# A helical minibinder for an Ap4A hydrolase

A tryptophan near the N-terminus of the target offers its broad indole ring at one end of a site rich in aromatic side chains. The target is a HIT family diadenosine tetraphosphate (Ap4A) hydrolase from Actinomycetes, and the binder is a 76-residue miniprotein. All structures here are computed, and every effect on binding is a judgement drawn from a predicted interface, with nothing measured.

Target sequence: MANTSGDDCWFCADDRGADAPPGGWLYEDEHWRAGHAPPQFGPAGLVVLESRRHVLDVSELDPAEAAGYGPVLGRLTGAVKGVTGAPRVYTWASAAHTPHLHVWVLPWTPDQPVGPAFLARTHRYACTAREAEETAAAVRAVLDGGPA

Starting binder: MDEEEEEEEESLSERIELLRELIEELEEMLESTRREMRNNGPSSSQFVLAIIFIKDVLEDMREELEELEEEEEEEQ

Backbone model:
Amino acid sequence: MANTSGDDCWFCADDRGADAPPGGWLYEDEHWRAGHAPPQFGPAGLVVLESRRHVLDVSELDPAEAAGYGPVLGRLTGAVKGVTGAPRVYTWASAAHTPHLHVWVLPWTPDQPVGPAFLARTHRYACTAREAEETAAAVRAVLDGGPA
Amino acid sequence: MDEEEEEEEESLSERIELLRELIEELEEMLESTRREMRNNGPSSSQFVLAIIFIKDVLEDMREELEELEEEEEEEQ
Repeated sequence: MANTSGDDCWFCADDRGADAPPGGWLYEDEHWRAGHAPPQFGPAGLVVLESRRHVLDVSELDPAEAAGYGPVLGRLTGAVKGVTGAPRVYTWASAAHTPHLHVWVLPWTPDQPVGPAFLARTHRYACTAREAEETAAAVRAVLDGGPA
Repeated sequence: MDEEEEEEEESLSERIELLRELIEELEEMLESTRREMRNNGPSSSQFVLAIIFIKDVLEDMREELEELEEEEEEEQ
């Protein structure tokens, strides 16, 4: 039986302290927050959108959360696309091993693989810590400037 | 040079072999990341989030591989 409570959920920690995303949270509201992934993980602009509440997937969102999900994700993906220049930005979510809704936002450029290798080999396109921090700040600035 | 005109359709066997290769790579990366986490302590978010991602991708790929292997058995 999968553990669906928040007792040992890494995402449920309200304060990440020293483990805050590179450059800090680039988006936060009552229901959602987003941060840049660690730089060794993949290219600059790889971002994770997290629900604040411990829910497994979008089917468990309450009406206020659901109303915000599309607009937040749309603004986030648009900001990542604009800042990185990526011709495509993918979104991907799985709760198989971590039962807390989190959506990966993955910029794709032509030097990266297509198909199943894209996700499997993201680490080969790691950025530097400085690049992650600068990109996070740029995305945050776009989001603070209002809808695209 | 028109790159879109040369698309080849991958055989079922080729798709299965690619998935097995990628799964093996991810399993090696998972083991390496766990080792680094033990060496640097459990509170580092860079290792926790990496492990989350790798495990989620592995689950998706293992499911796809299982489906393709079943399809291959039916073609015999």

Binder helix 1 lies along the target helix spanning Pro116 to Arg124. Helix 2 runs from target Trp10, across a pocket lined by target Phe41, Trp92, Trp104 and Leu119, to the target's Ser94–Thr98 loop. Mutations always refer to the binder. Each design is made from and compared with the template, the best sequence up to that point.

## The aromatic pocket

Ser44→Glu, Val48→Met and Phe53→Gln are together predicted to be tolerated, leaving the template unchanged. On helix 2, Gln53 keeps the pocket's aromatic contacts, gives up target Leu119 and hydrogen-bonds to target Trp104, which may offset the lost hydrophobic surface. Met48 rests on target Trp10 as valine does, while Glu44, in the preceding loop, finds no lasting partner.

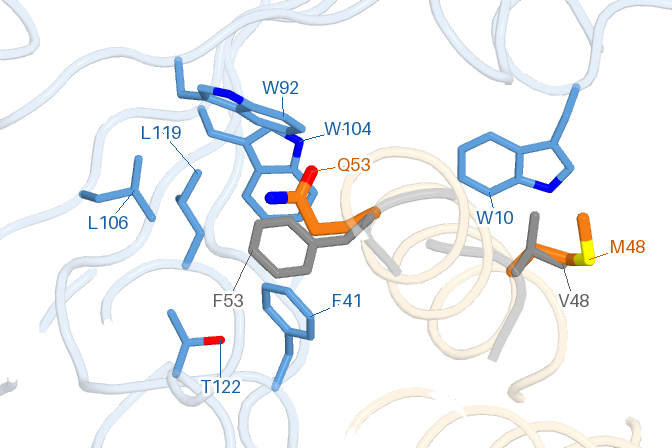
Phe53→Gln and Val48→Met near target Trp10, Phe41, Trp92 and Trp104, with old side chains gray, new ones orange and target residues blue. Each close-up shows one of several predicted models, with close polar atoms joined by dashes; the text follows the consensus of the predictions, so the two can differ.

Glu25→Trp with Phe53→Trp is expected to hurt badly, and no reliable binding mode emerges. Tryptophan cannot replace the salt bridges from Glu25, on helix 1, to target Arg121 and Arg124. It may also be too bulky for the pocket at 53.

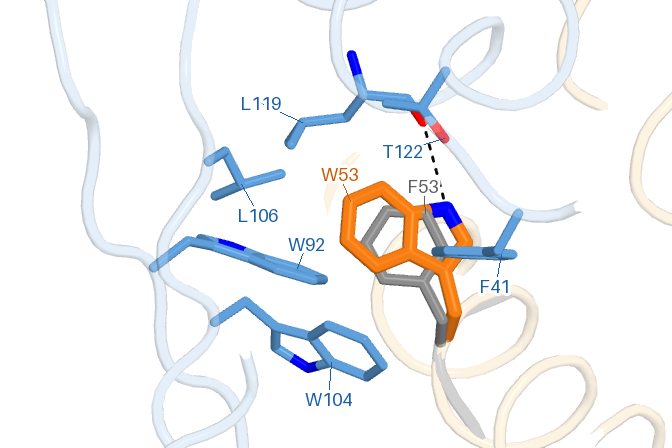
Phe53→Trp among target Phe41, Trp92, Trp104 and Leu119.

## Helix 1 and the flanking contacts

Leu18→Ile, Glu21→Ala and Leu22→Met, all on helix 1, are expected to give a weaker binder. Ala21 forfeits the salt bridge to target Arg121. Met22 still covers target Ala117, Ala120 and Arg121 but leaves Pro116, and Ile18 loses a marginal contact with that same proline. Both charge pairing and nonpolar fit plausibly suffer.

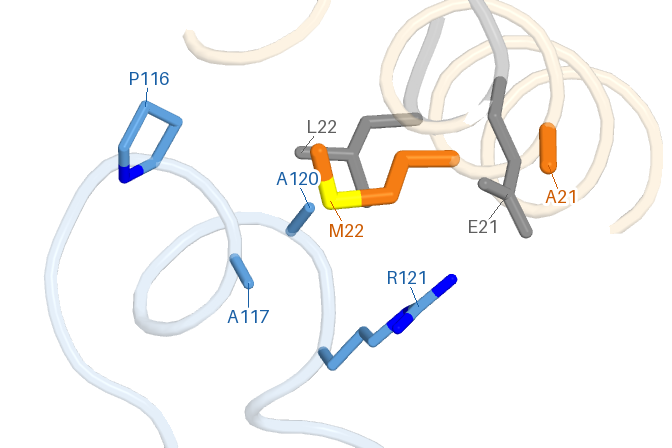
Leu22→Met and Glu21→Ala beside target Pro116, Ala117, Ala120 and Arg121.

The combination of Leu22→Ile, Glu25→Arg and Gln46→Val is predicted to be severely damaging, with no dependable structure for the complex. Arg25 puts positive charge where glutamate pairs with the target's arginines, so repulsion is a likely factor. Branched side chains might also fit poorly at 22 and at 46, where glutamine on helix 2 meets target Pro38.

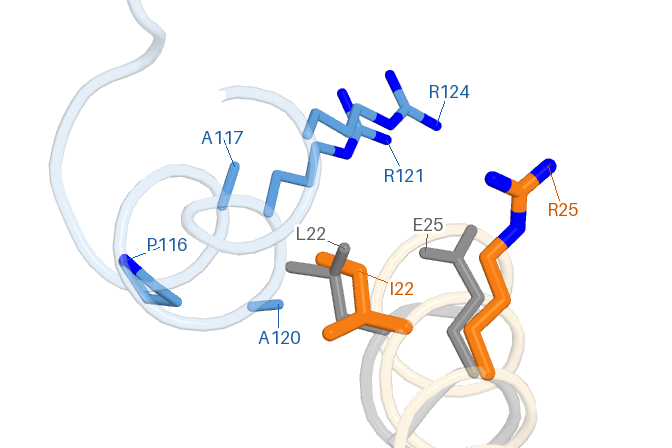
Leu22→Ile and Glu25→Arg facing target Pro116, Ala120, Arg121 and Arg124.

With Leu22→Met, Leu26→Asp and Val48→Leu, the design is expected to be a much weaker binder. All three positions keep their partners, but Asp26 now presses a carboxylate against the methyl group of target Ala120, probably at the cost of shedding water. Binder Glu21 also loses its salt bridge.

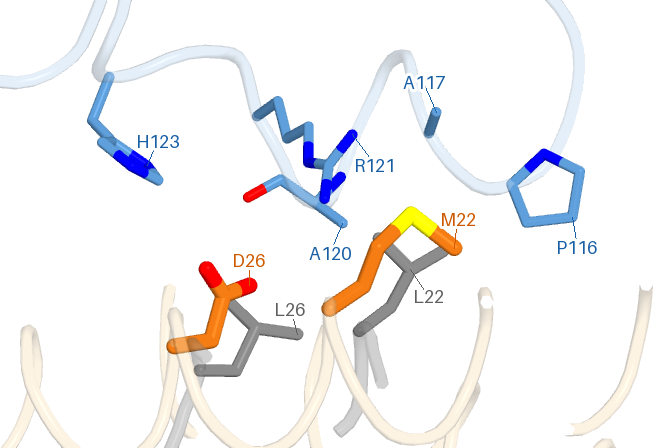
Leu22→Met and Leu26→Asp along target Pro116, Ala120, Arg121 and His123.

Glu25→Ala, Ser44→Arg and Gln46→Leu are expected to hurt greatly, and the binder's placement becomes uncertain. Ser44 only grazes target Asp19 and Gln46 lies at the rim by target Pro38, so removing the Glu25 salt bridges is the more obvious suspect.

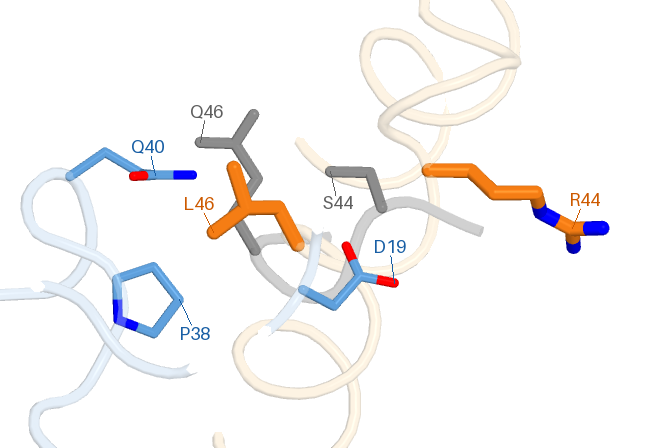
Gln46→Leu and Ser44→Arg near target Asp19, Pro38 and Gln40.

## The middle of helix 2 and the histidine loop

Leu26→Met, Leu49→Gln and Asp56→Ser are predicted to be highly damaging, yielding no trustworthy pose. In the template, Leu49 nestles among target Trp10, Phe11, Pro38 and Trp104, a greasy setting for an amide. Asp56 hydrogen-bonds to target His102, which the shorter serine may not reach. The change against target Ala120, at 26, is chemically milder.

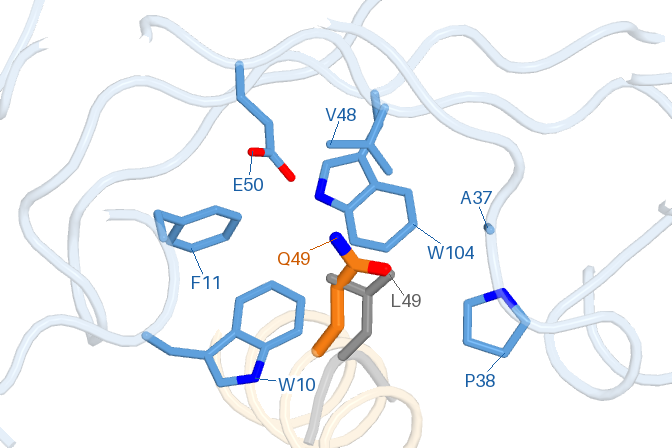
Leu49→Gln among target Trp10, Phe11, Pro38 and Trp104.

A design carrying Leu22→Val, Leu26→Phe and Asp56→Tyr is expected to be a far weaker binder. It cannot be placed with confidence, so any explanation rests on the template. Valine shortens the reach toward target Pro116, while the new rings may crowd target Ala120 and the space beside target Trp92 and Ser94.

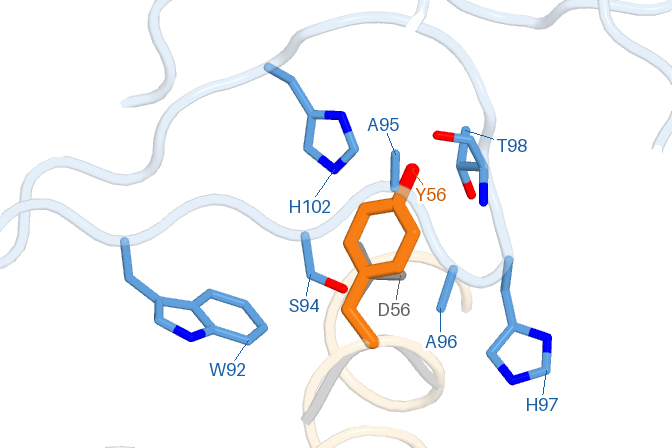
Asp56→Tyr, laid onto the template's pose, beside target Trp92, Ser94, His97 and His102.

Val48→Met with Ile52→Trp is predicted to be advantageous, and this design becomes the template. Met48 stays on target Trp10. Trp52 retains isoleucine's contacts with target Trp10, Phe11 and Thr98 and extends to His97, while binder Phe53 now reaches target Leu106. Broader packing could explain the gain, though neither mutation is tested alone.

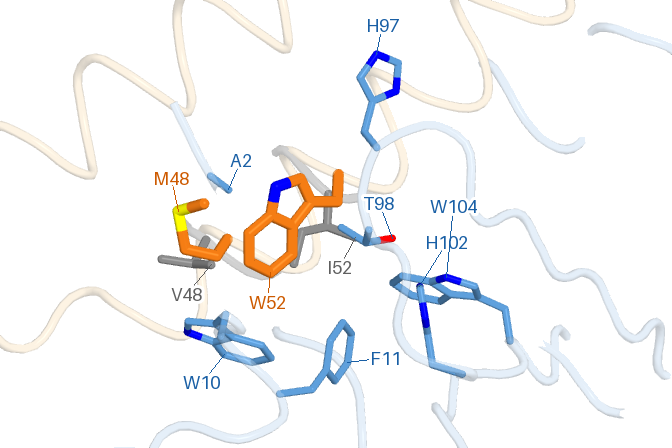
Ile52→Trp and Val48→Met near target Trp10, Phe11, His97 and Thr98.

## The arginines and the pocket wall

Glu21→Gln, Glu25→Gln and Ile54→Val are expected to hurt severely, leaving the binding mode unresolved. In this template Glu21 only brushes target Arg121, but Glu25 pairs with target Arg121 and Arg124 and hydrogen-bonds to His123. Glutamine keeps the shape without the charge, suggesting that charge matters. Valine also trims a side chain that touches target Phe41.

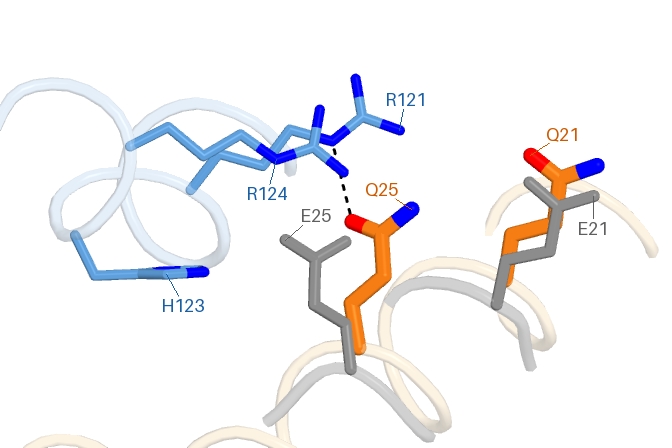
Glu25→Gln and Glu21→Gln facing target Arg121, His123 and Arg124.

The pair Ala50→Pro and Phe53→Tyr is predicted to be very damaging and gives no credible pose. Both template residues touch target Phe41 from helix 2. Proline restricts the backbone and tyrosine adds a hydroxyl inside the pocket, but the contacts do not show why the combination fares so poorly here.

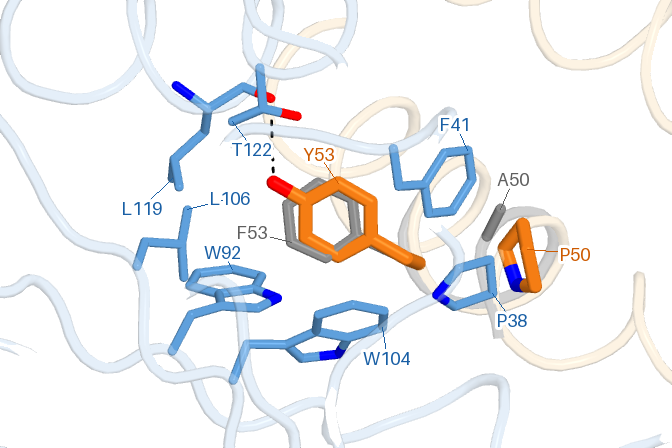
Phe53→Tyr and Ala50→Pro near target Pro38, Phe41, Trp92 and Trp104.

## Along the length of helix 2

Met29→Leu, Lys55→Ala and Val57→Leu are expected to give a stronger binder, and all three pass into the template. Leu57 keeps target Trp92 and Leu119 and also reaches Ala120, perhaps filling the space between the binder's helices better. Leu29, on helix 1, still meets target His123, and Ala55 still meets target His97. The predicted gain comes despite binder Glu25 losing its contacts with His123.

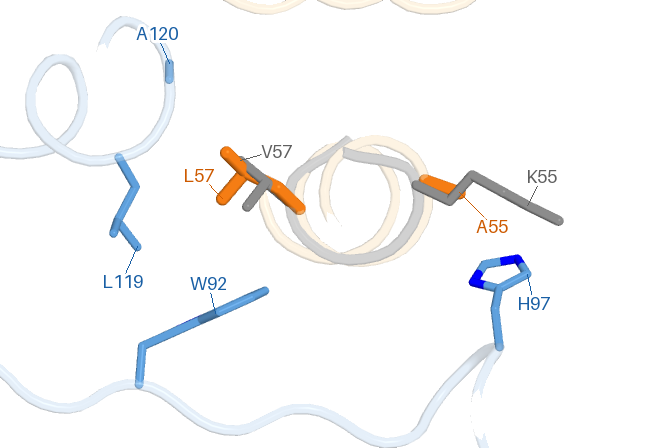
Val57→Leu and Lys55→Ala near target Trp92, His97, Leu119 and Ala120.

Ala50→Ile, Phe53→Ala and Asp56→Met are predicted to be deeply damaging, and the complex is no longer well defined. Ala53 would leave the pocket largely empty. Methionine cannot reproduce the hydrogen bonds that Asp56 now makes to target Ser94 and His97, and Ile50 adds bulk beside target Phe41.

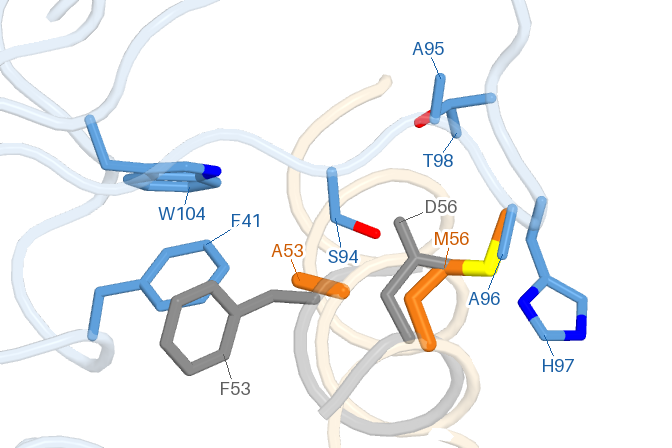
Asp56→Met and Phe53→Ala, laid onto the template's pose, near target Phe41, Ser94, His97 and Trp104.

Together, Leu22→Ala, Leu26→Arg and Asp56→Tyr are expected to make a much weaker binder, again without a settled pose. Alanine strips away most of the side chain covering target Pro116 and Ala117, and Arg26 brings positive charge toward an already basic helix. Tyr56 removes the carboxylate that engages the target loop.

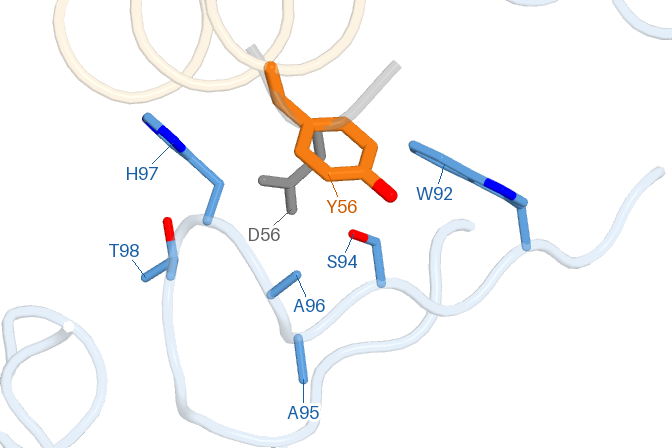
Asp56→Tyr beside target Trp92, Ser94, His97 and Thr98.

Leu18→Arg, Ser45→Ile and Glu59→Thr are expected to hurt substantially. At the start of helix 2, Ile45 touches target Trp10 and Asp19 but loses serine's hydrogen bonds to Asp19. Arg18 remains marginal at target Pro116, while binder Leu22 slips off target Ala120 and Arg121. These losses apparently outweigh a new hydrogen bond from Thr59 to target His97.

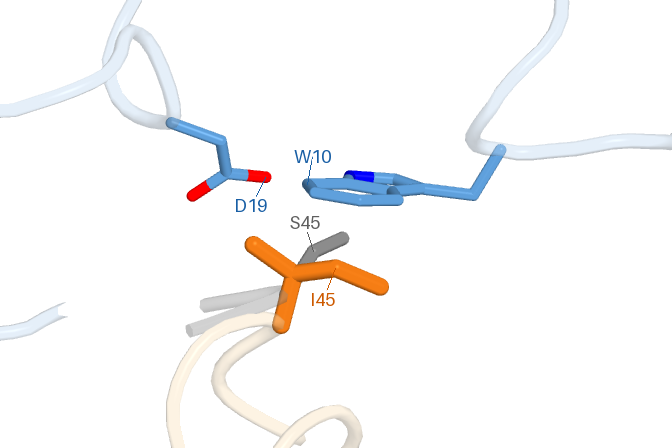
Ser45→Ile next to target Trp10 and Asp19.

The set Ala50→Pro, Trp52→Ser and Glu59→Val is predicted to be advantageous and is adopted as the template. Pro50 adds target Pro38 to its Phe41 contact. Ser52 gives up target Trp10 and Phe11 but hydrogen-bonds to Thr98 and His102, and Val59 settles against target Ala96, which glutamate only skims. Position 52 thus seems able to trade packing for polar contacts, and Pro50 is acceptable in this setting.

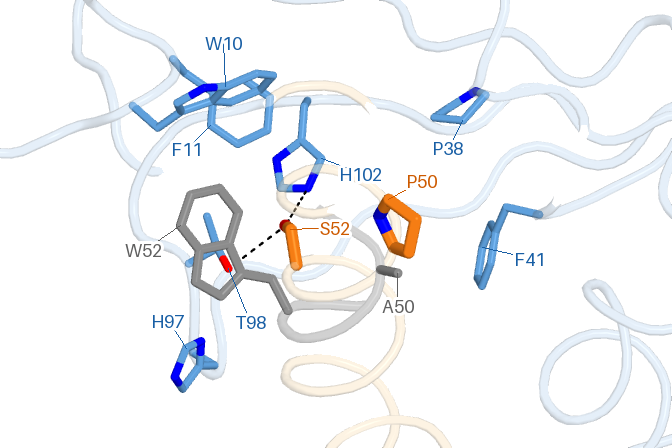
Trp52→Ser and Ala50→Pro near target Trp10, Pro38, Phe41, Thr98 and His102.

## The pocket and its surroundings

Gln46→Thr with Phe53→Tyr is predicted to be tolerated, and the template stands. Tyr53 preserves phenylalanine's packing and hydrogen-bonds to the backbone of target Leu119, which may just repay the cost of burying a hydroxyl. Thr46, like glutamine, only grazes target Pro38 and Gln40. Since Pro50 is present too, the earlier penalty for Pro50 with Tyr53 seems to depend on context, possibly the bulk of Trp52.

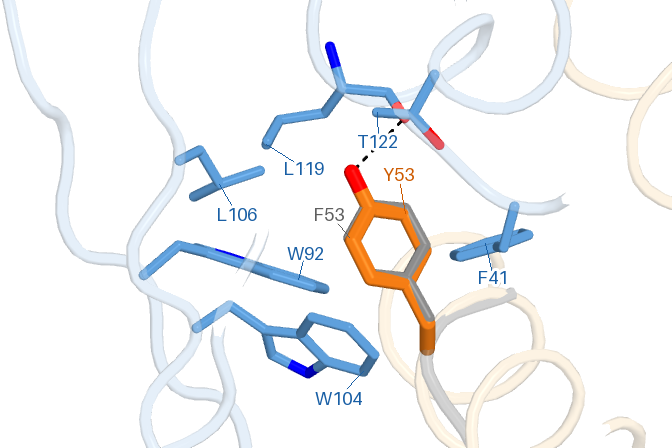
Phe53→Tyr within the pocket of target Phe41, Trp92, Trp104, Leu106 and Leu119.

Ser44→Lys, Ser45→Gln and Phe53→Tyr are expected neither to help nor to hurt, so none is kept. Gln45 adds contact with target Pro21 and hydrogen bonding to target Asp19, while Lys44 stays peripheral. Tyr53 again bonds to the target Leu119 backbone. Binder Ser52 loses its bond to target His102, perhaps cancelling these additions.

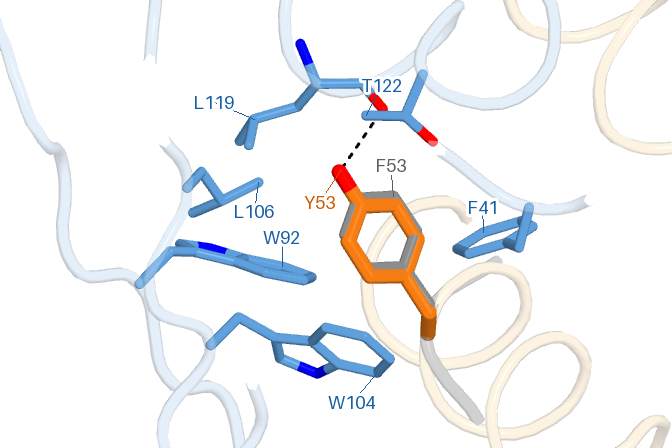
Phe53→Tyr surrounded by target Phe41, Trp92, Trp104 and Leu119.

For Arg15→Met with Phe53→Tyr, the prediction is that the pair is tolerated, and the template is retained. Met15, on helix 1, reaches target Pro116, where arginine has no stable contact, and Tyr53 repeats its backbone hydrogen bond. Added contacts evidently need not improve predicted binding.

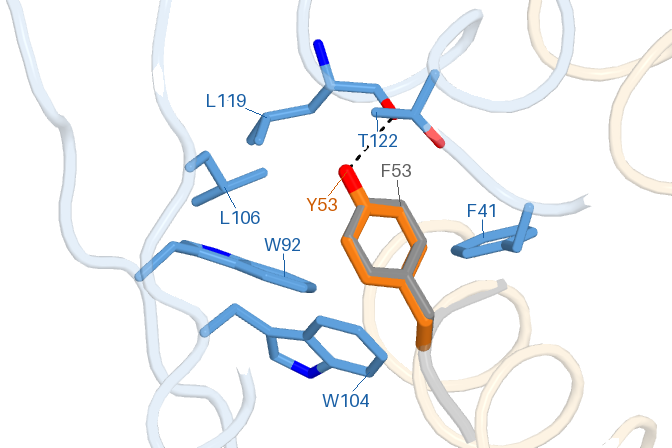
Phe53→Tyr alongside target Trp92, Trp104, Leu119 and Thr122.

## The assembled interface

The best design carries Met29→Leu, Val48→Met, Ala50→Pro, Ile52→Ser, Lys55→Ala, Val57→Leu and Glu59→Val relative to the start. It is expected to be a far stronger binder than the starting sequence, and its interface is modelled with confidence.

Best sequence: MDEEEEEEEESLSERIELLRELIEELEELLESTRREMRNNGPSSSQFMLPISFIADLLVDMREELEELEEEEEEEQ

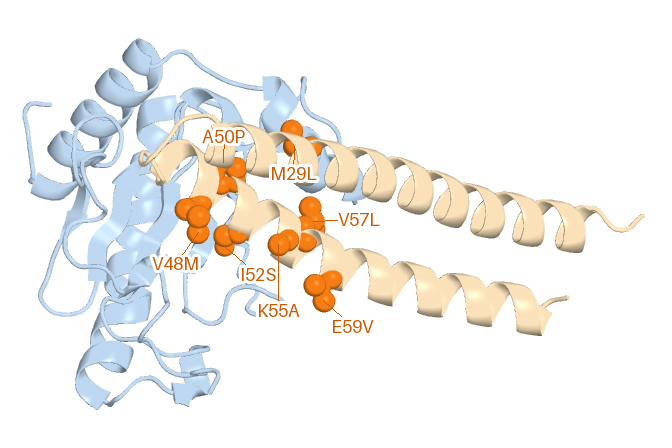
The whole complex, with the target pale blue, the binder pale orange and side chains that differ from the start as orange spheres.

## What the target wants

Every design changes several residues, so preferences at single positions are inferences. On helix 1, the predictions favor acidic Glu25, supported by Glu21, opposite the target's arginines, and leucines at 22 and 26 over the patch around target Ala120.

On helix 2, they favor a nonpolar core: Met48 on target Trp10, Leu49 by target Phe11 and Trp104, and Leu57 against target Trp92 and Leu119. Position 53 suits phenylalanine, with tyrosine or glutamine tolerated in some settings. Asp56 supplies hydrogen bonds to the target loop, and Ser52 adds more nearby, although tryptophan at 52 also appears in an improved design. Compact Pro50, Ala55 and Val59 fit the edges.

The predictions argue against removing the carboxylate at 25 or 56, replacing the leucines at 22, 26 or 49, and putting alanine or tryptophan at 53. Extra contacts at the rim, from positions 15 and 45, bring no clear predicted gain.